Reading the interface between a minibinder and a histidine phosphatase family protein

A tyrosine stands on one of the target's helices, offering a broad aromatic face to the helix of a 64-residue minibinder. The target is a histidine phosphatase family protein from Exiguobacterium, or possibly one domain of it. Every structure and effect on binding here is a computed estimate, presumably reasonable but never measured.

Target sequence: MTTIYFVRHAESPKTDLSERTRGLTDAGQMAAARVSRFLTTEKIDFFYSSPYQRSLLTIEGAARSLGQAIRIDENLRECVFSGQNQTMPQTDVYPLVRQMFADHTFSHDGSETFRSCQHRGIKILMAILQEHEGKRIVIGTHGMIMTAMLHHFDAMYDFYFLQQTTKPDIYKLQFKNTELVLISKHPLHLQN

Starting binder: MIKFRDEDEREVFLRFLEFVKRFTKRGRIEVEVVYEGDESVEYIFYDDGEVVATLRLPRNRDII

Structure prediction before any mutation:
């Protein structure tokens, strides 16, 4: 059994900063501390992350506490919602994301498609599963790409599933080789 | 007795309920609405009297 912890980044400011560099809110930093307290108890062997600052900041406390480096992979970055990859208002993002789940080949204004986002996420996930058989791995990533990767295993992980995820959120996945056999959500809300 | 603001909110709740059943005992799940306002709604899910999950849905469509 290989164990994957998908970690959606904590709350990030909605500013004019680029997608790569926007960090965490004060509330997001407090929530990242709760993520660290949980992950340091889970005997993590490896840390992977999106290159985006908000993802790195969410898991870096756990990685530092365990004396581990974070392996950065571009394939774990959030779905690209525009050709310039700048932060987009949620009033524009919501209908775009709905359409991307409804039509996996849909693209608007230079966005990725759902299919493209899913494919690159699954590519890195399968590489991690093949390299680290029997290990426990944290993968820091984002809401849309995390849901797209889950969707590969079961179509119930869709537009509506994405909407219930929080910032941060942790899903524990157990694989037999490349088959997802168990999934659960860590109740960060109930943690002190 | 649970009221949903719109169809999207209903579908989100149902997806979450389906998900909760995948990692809990498959007994009768009970749900309590612990907050409802214009900005969000919050639920607690119980399995045989024990809290097994919480769900917080923002009503501002902040999903990314």
């Amino acid at each position: 059994m290989t164990t994957i912890y998908f970690v959606r980044h904590a709350e990030s400011p909605k500013t004019d900063l680029s997608e790569r560099t926007r960090g965490l809110t004060d509330a997001g930093q407090m929530a990242a501390a709760r993520v660290s307290r949980f992950l340091t108890t889970e005997k993590i062997d490896f840390f992977y992350s999106s290159p985006y600052q908000r993802s790195l900041l969410t898991i870096e406390g756990a990685a530092r506490s365990l004396g581990q480096a974070i392996r950065i992979d571009e394939n774990l970055r959030e779905c690209v919602f525009s050709g310039q990859n700048q932060t987009m208002p949620q009033t524009d993002v919501y209908p775009l994301v709905r359409q991307m789940f409804a039509d996996h080949t849909f693209s608007h204004d230079g966005s990725e498609t759902f299919r493209s986002c899913q494919h690159r996420g699954i590519k890195i996930l399968m590489a991690i599963l093949q390299e680290h058989e029997g290990k426990r791995i944290v993968i820091g990533t984002h809401g849309m790409i995390m849901t797209a990767m889950l969707h590969h295993f079961d179509a119930m992980y869709d537009f509506y599933f994405l909407q219930q995820t929080t910032k941060p959120d942790i899903y524990k996945l157990q694989f037999k080789n490349t088959e997802l056999v168990l999934i659960s959500k860590h109740p960060l809300h109930l943690q002190n | 007795m649970i009221k949903f603001r719109d169809e999207d909110e209903r579908e989100v709740f149902l997806r979450f309920l389906e998900f909760v059943k995948r990692f809990t005992k498959r007994g009768r799940i009970e749900v309590e609405v612990v907050y409802e306002g214009d900005e969000s709604v919050e639920y607690i899910f119980y399995d045989d009297g024990e809290v097994v999950a919480t769900l917080r849905l923002p009503r501002n469509r902040d999903i990314i």

That tyrosine is target Y160. In the starting model, the binder's first helix runs past it, from D8 beside target Y94 and R98 to F19 among target Y157, F161 and Y171. The binder's third strand passes target Q164 and L190, and its C-terminal tail reaches target F81, V93 and V97. All replacements are in the binder. Each variant is built from and compared with the reference, the best design so far.

1. What happens with R15V in the helix and I64V at the end of the tail? Result: The modelled interface deteriorates sharply, and no reliable placement of the binder emerges. In the reference, R15 lies against target Y160 and forms a salt bridge with D158, while I64 nestles among target F81, V93 and V97. Valine is shorter than either and has no charge. Both sites may suffer, but their shares cannot be separated.

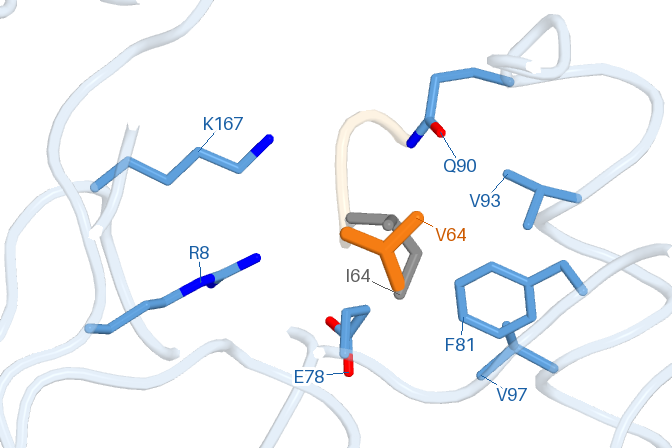
Binder I64V near target F81, V93 and V97, with the old side chain gray, the new one orange and target residues blue, as in all the close-ups. In every panel, a dashed line is a polar contact in that particular model; the discussion ignores those that don't recur across predictions.

2. How does the binder fare with F23Y in the helix and V51P in the third strand? Result: It is predicted to bind more tightly, and both replacements enter the reference. Y23 rests on target S184 as phenylalanine did, and position 51 still only grazes target L190. Binder F16 gains contact with target K185, while binder L57 leaves target Q164. These small shifts do not clearly explain the gain.

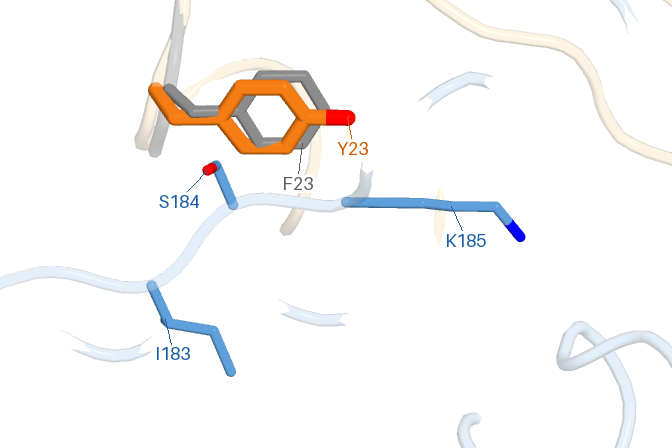
Binder F23Y beside target I183, S184 and K185.

3. What follows from F16M and F19A, a turn apart on the helix? Result: Predicted affinity falls steeply. F16 lay against target Q164 and K185, and F19 filled a largely hydrophobic patch formed by target Y157, F161, Y171 and residues 183 to 185. Neither new residue keeps a lasting contact, and binder V12, R15 and E18 also lose contacts. Removing both rings probably loosens the helix as a whole.

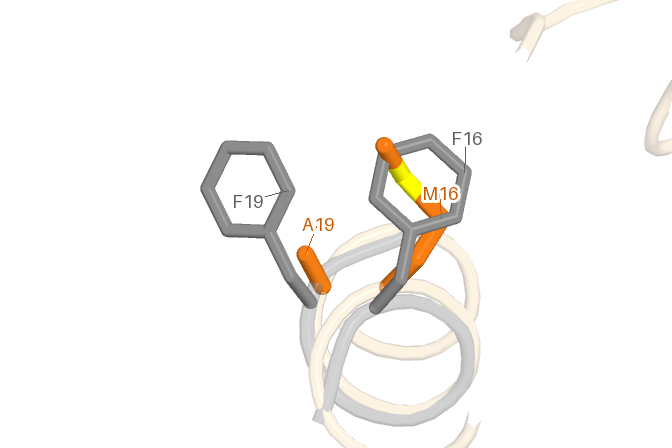
Binder F16M and F19A, with the old binder laid onto the new pose and no target residue near enough to draw.

4. And E11G together with E18W, both in the helix? Result: The modelled interface improves, and this variant becomes the reference. G11 all but gives up the contact with target Y160. Where E18 touched only target M156, however, W18 spreads over D154, M156 and Y157. Binder R15 gains a hydrogen bond to the backbone of target M156, while binder R22 loses touch with that residue. The broad indole ring is a plausible source of the gain, though shedding acidic groups near target D154 and D158 could also help.

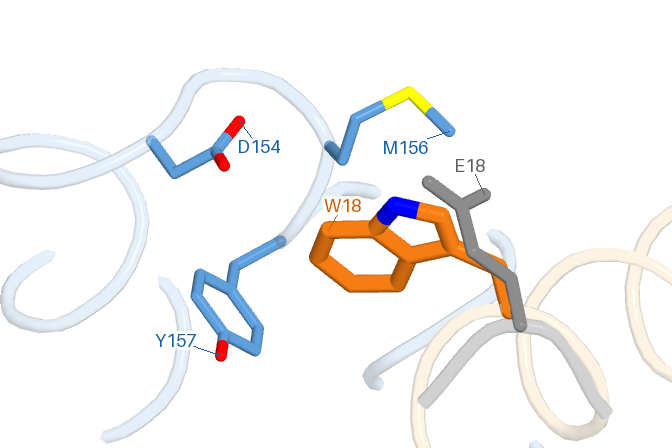
Binder E18W with target D154, M156 and Y157.

5. What about two conservative replacements, D8E in the helix and I64V in the tail? Result: The pair is predicted to diminish binding. E8 keeps the hydrogen bond to target Y94 and the salt bridge with R98, but touches Q163 instead of Y160. V64 no longer reaches target V97, and the tail's hydrogen bonds rearrange, with binder D62 losing its salt bridge to target K14. A small change in length at either position could be responsible.

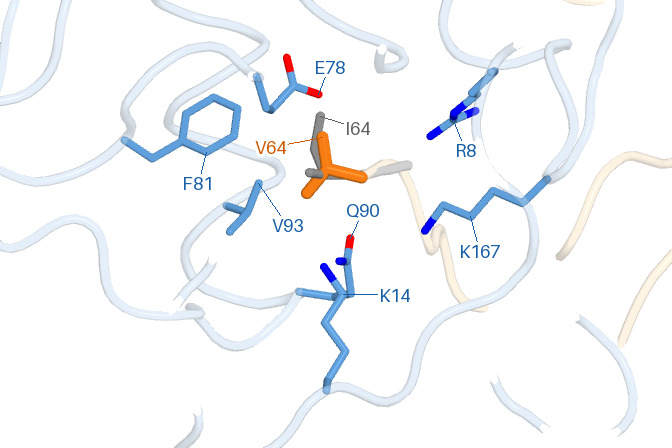
Binder I64V with target K14, F81, V93 and K167.

6. Where do the helix replacements V12A and R15W lead? Result: Predicted affinity is essentially unchanged, so the reference stays. A12 retains target Q163 but lets go of Y160 and Q164. W15 forfeits the salt bridge with target D158, yet keeps the hydrogen bond to the M156 backbone, still covers Y160 and F161, and adds Y157 and Q164. A large side chain that donates a hydrogen bond can apparently stand in for arginine, at least alongside A12.

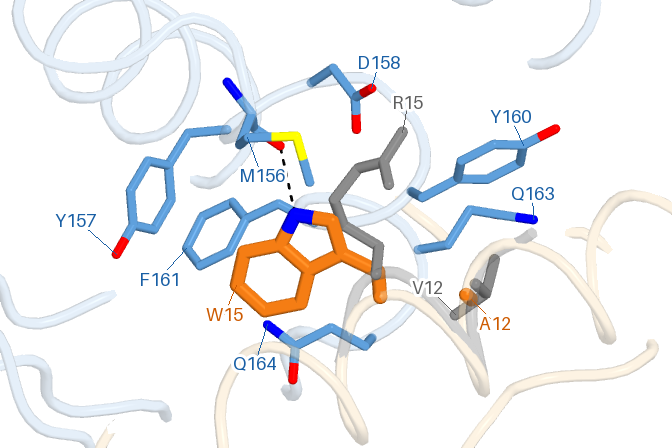
Binder V12A and R15W with target M156, Y160, F161, Q163 and Q164.

7. How do L55Y and L57A in the third strand compare? Result: This variant is predicted to bind more weakly. Y55 stays against target Q164 and adds a hydrogen bond to its backbone, while A57 loses leucine's faint contact with target Q163. Binder T54 parts from target H189, and the backbone of binder I64 from target Q90. The new hydrogen bond does not seem to repay these losses.

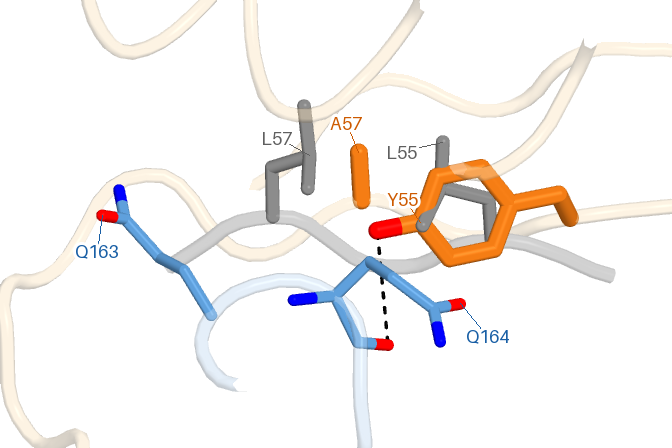
Binder L55Y and L57A beside target Q163 and Q164.

8. What comes of R15G in the helix with P51I in the strand? Result: Predicted affinity drops heavily, and the binder finds no dependable position. Glycine has nothing to replace arginine's salt bridge with target D158, its hydrogen bond to M156 or its contact with Y160 and F161. It also tends to destabilize helices. P51 only brushed target L190, so R15G is the likelier cause.

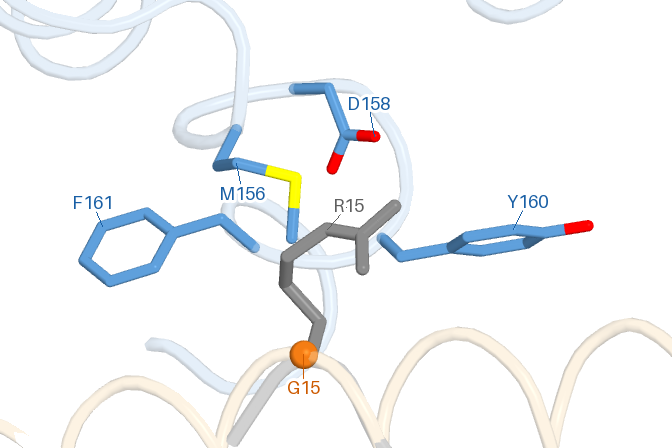
Binder R15G near target M156, D158, Y160 and F161, with the variant laid onto the earlier design's pose.

9. What does G11M do on its own in the helix? Result: It is predicted to boost binding, and it is carried forward. Glycine hardly met target Y160, whereas methionine lies against it. A flexible, nonpolar side chain suits an aromatic surface, and methionine also favors a helix more than glycine does. The gain belongs to this replacement, and either property may account for it.

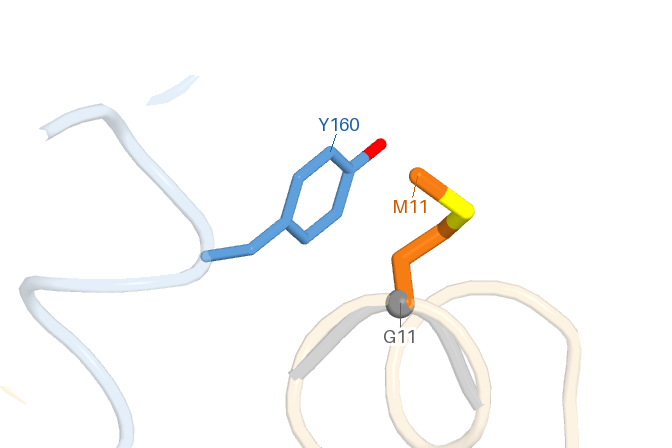
Binder G11M beside target Y160.

10. What is the effect of K3E in the opening loop and E7D early in the helix? Result: The modelled interface is about as good as before, and neither replacement is kept. These positions make no persistent contact with the target in either design, which probably explains why even a charge reversal passes unnoticed.

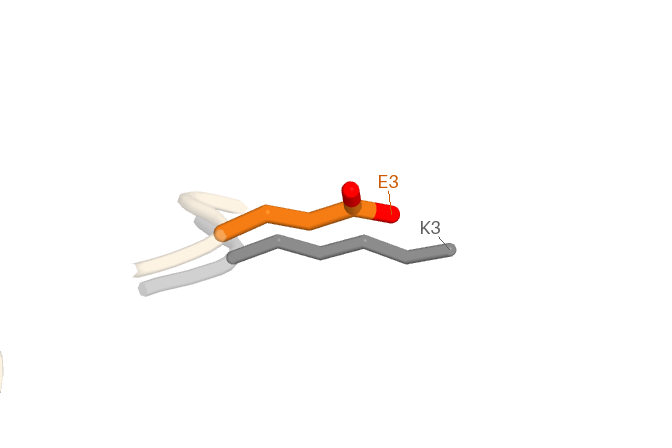
Binder K3E, with no target residue near enough to draw.

11. Suppose the helix takes F19Y and the tail R61Y? Result: The binder is predicted to bind far more weakly. Y61 keeps arginine's contact with target Y94 and adds Q90 and T91. Y19, though, holds none of the contacts of F19, and binder R15 and W18 lose some of theirs. The patch around target F161 and Y171 may have no room or partner for a hydroxyl group, although F19Y is not tested alone.

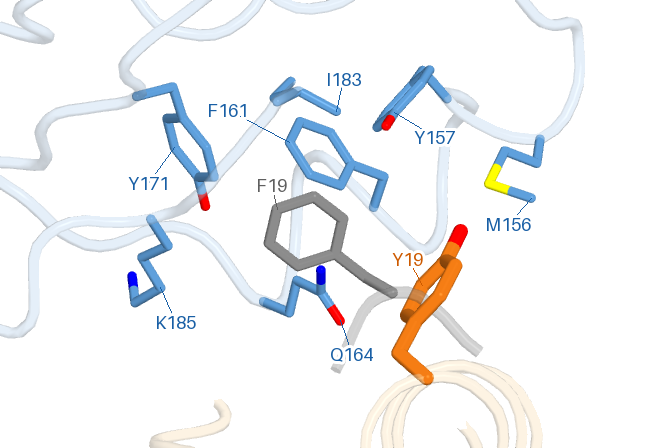
Binder F19Y with target Y157, F161, Y171 and I183.

12. What if the helix carries D8W and W18G? Result: The modelled interface deteriorates severely, leaving no trustworthy arrangement of the complex. Tryptophan cannot reproduce the salt bridge from D8 to target R98 and may crowd target Y94. Glycine removes the ring that covered target D154, M156 and Y157. Either loss could be costly.

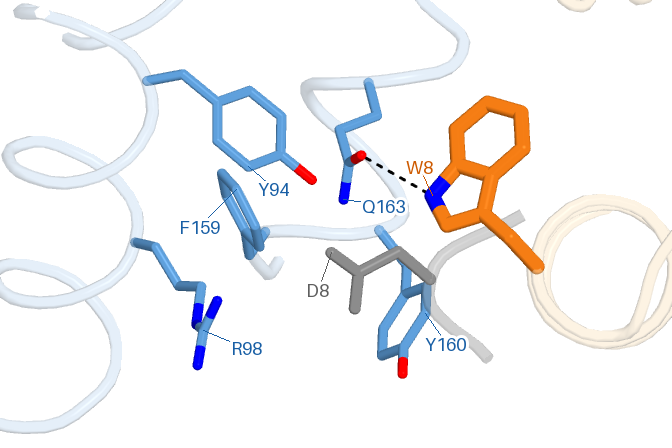
Binder D8W with target Y94, R98 and Y160.

13. How does the design respond to R22Q in the helix and R59Y in the tail? Result: Predicted affinity rises, and both replacements join the reference. Q22 gives up the salt bridge with target D154, position 59 has no regular partner before or after, and the backbone of binder I64 loses a hydrogen bond to target Q90. The contacts do not explain the gain, but that salt bridge appears dispensable.

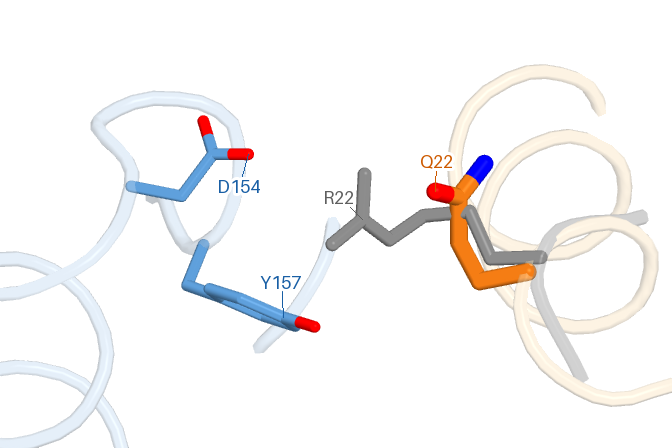
Binder R22Q near target D154 and Y157.

14. What about L55I, exchanging one isomer for another in the strand? Result: It is predicted to diminish binding greatly. Isoleucine still touches target Q164, while neighboring binder T54 gains a hydrogen bond to target H189 and loses contact with L190. So little change hardly accounts for so large an effect. Perhaps leucine's particular shape matters to how the strand sits.

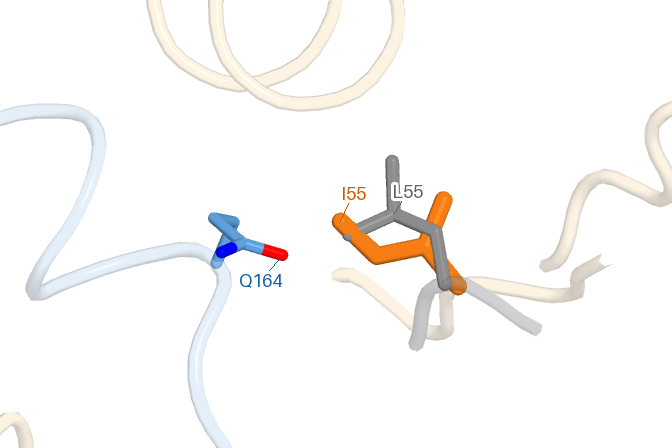
Binder L55I beside target Q164.

15. What happens when phenylalanine enters both helix and strand, as D8F and L55F? Result: Predicted affinity plunges, and the model cannot place the binder with confidence. F8 can offer neither the hydrogen bond to target Y94 nor the charge for R98, and F55 puts a rigid ring where leucine met target Q164. Both positions have figured in earlier setbacks, so the cause remains ambiguous.

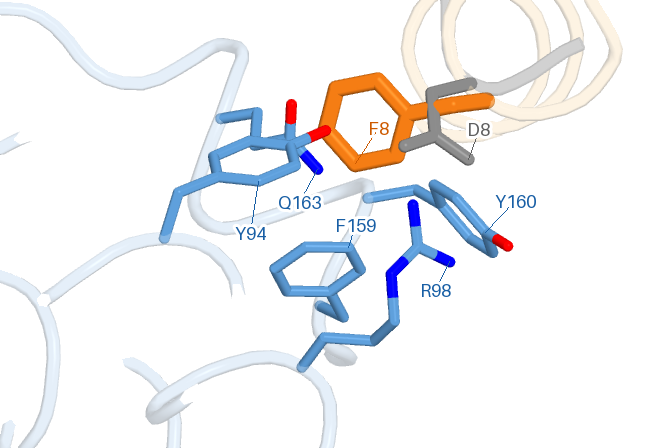
Binder D8F near target Y94, R98 and Y160, with the variant laid onto the earlier design's pose.

16. And D8E by itself? Result: The modelled interface deteriorates drastically, with no credible bound arrangement. The charge is unchanged, so the extra methylene presumably fits poorly among target Y94, R98 and Y160. In variant 5, built on an earlier reference, glutamate did keep the polar contacts and the loss was smaller. The size of the penalty therefore seems to depend on the rest of the binder.

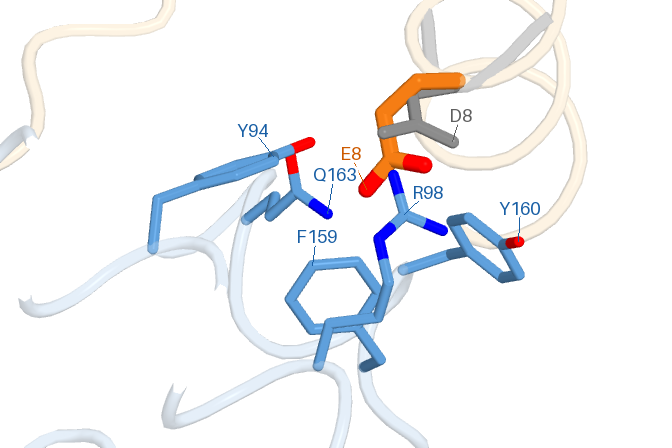
Binder D8E near target Y94, R98 and Y160, with the variant laid onto the earlier design's pose.

17. What does R15I alone do in the helix? Result: Much weaker binding is predicted, and the binder's position becomes uncertain. Isoleucine can neither pair with target D158 nor donate a side-chain hydrogen bond to the M156 backbone. Since tryptophan is tolerated in variant 6, while variants with valine, glycine or isoleucine fare badly, reach and hydrogen bonding probably matter more here than charge.

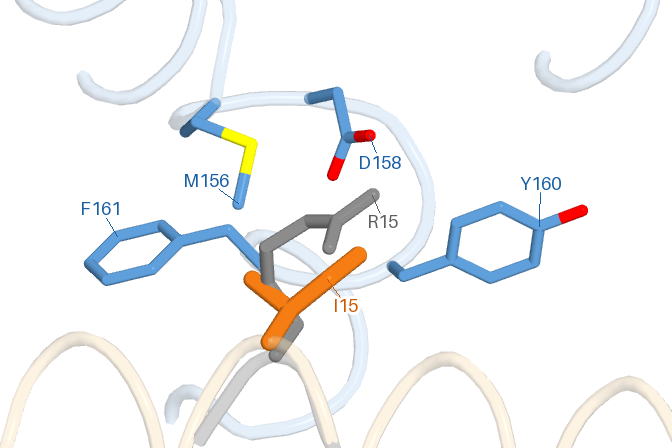
Binder R15I near target M156, D158, Y160 and F161, with the variant laid onto the earlier design's pose.

18. How does R61K in the tail fare? Result: Predicted affinity holds roughly steady, and the reference keeps arginine. Lysine leans on target Y94 just as arginine does, suggesting that either long, flexible side chain can supply this contact.

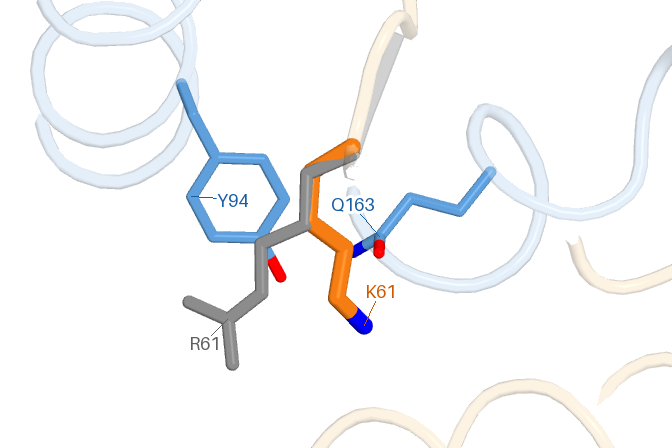
Binder R61K with target Y94 and Q163.

The best design overall is variant 13. It differs from the start by E11M (by way of glycine), E18W, R22Q, F23Y, V51P and R59Y. Its interface is modelled with confidence, and it is predicted to bind far more tightly than the starting design.

Final binder: MIKFRDEDERMVFLRFLWFVKQYTKRGRIEVEVVYEGDESVEYIFYDDGEPVATLRLPYNRDII

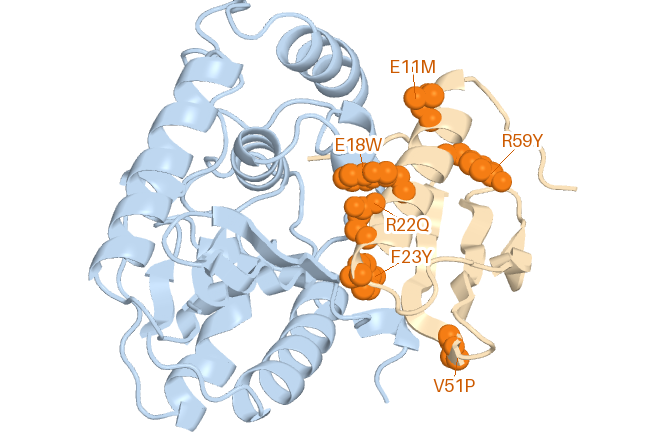
The whole final complex, with the target pale blue, the binder pale orange and side chains that differ from the start as orange spheres.

What, then, does this target want? Along the binder's helix, the predictions favor aspartate at position 8 for target Y94 and R98, and a long hydrogen-bond donor such as arginine at 15 for the M156 backbone and the surface beside it. They favor methionine over glycine at 11, against target Y160. Evidence from paired replacements also supports phenylalanine at 19 for the patch around target F161 and Y171, and tryptophan at 18 over target M156 and Y157.

Beyond the helix, the predictions favor leucine at binder position 55 against target Q164. Less directly, they support a tail ending in isoleucine among target F81, V93 and V97, with binder D62 paired to target K14 and K167. Binder positions 3 and 7 appear tolerant, and 61 accepts lysine.

The predictions argue against longer or aromatic side chains at 8, glycine or beta-branched residues at 15, alanine or tyrosine at 19, and isoleucine or aromatic rings at 55. Of these, only D8E, R15I and L55I are tested alone, and two of them show that even a conservative replacement can carry a large predicted cost.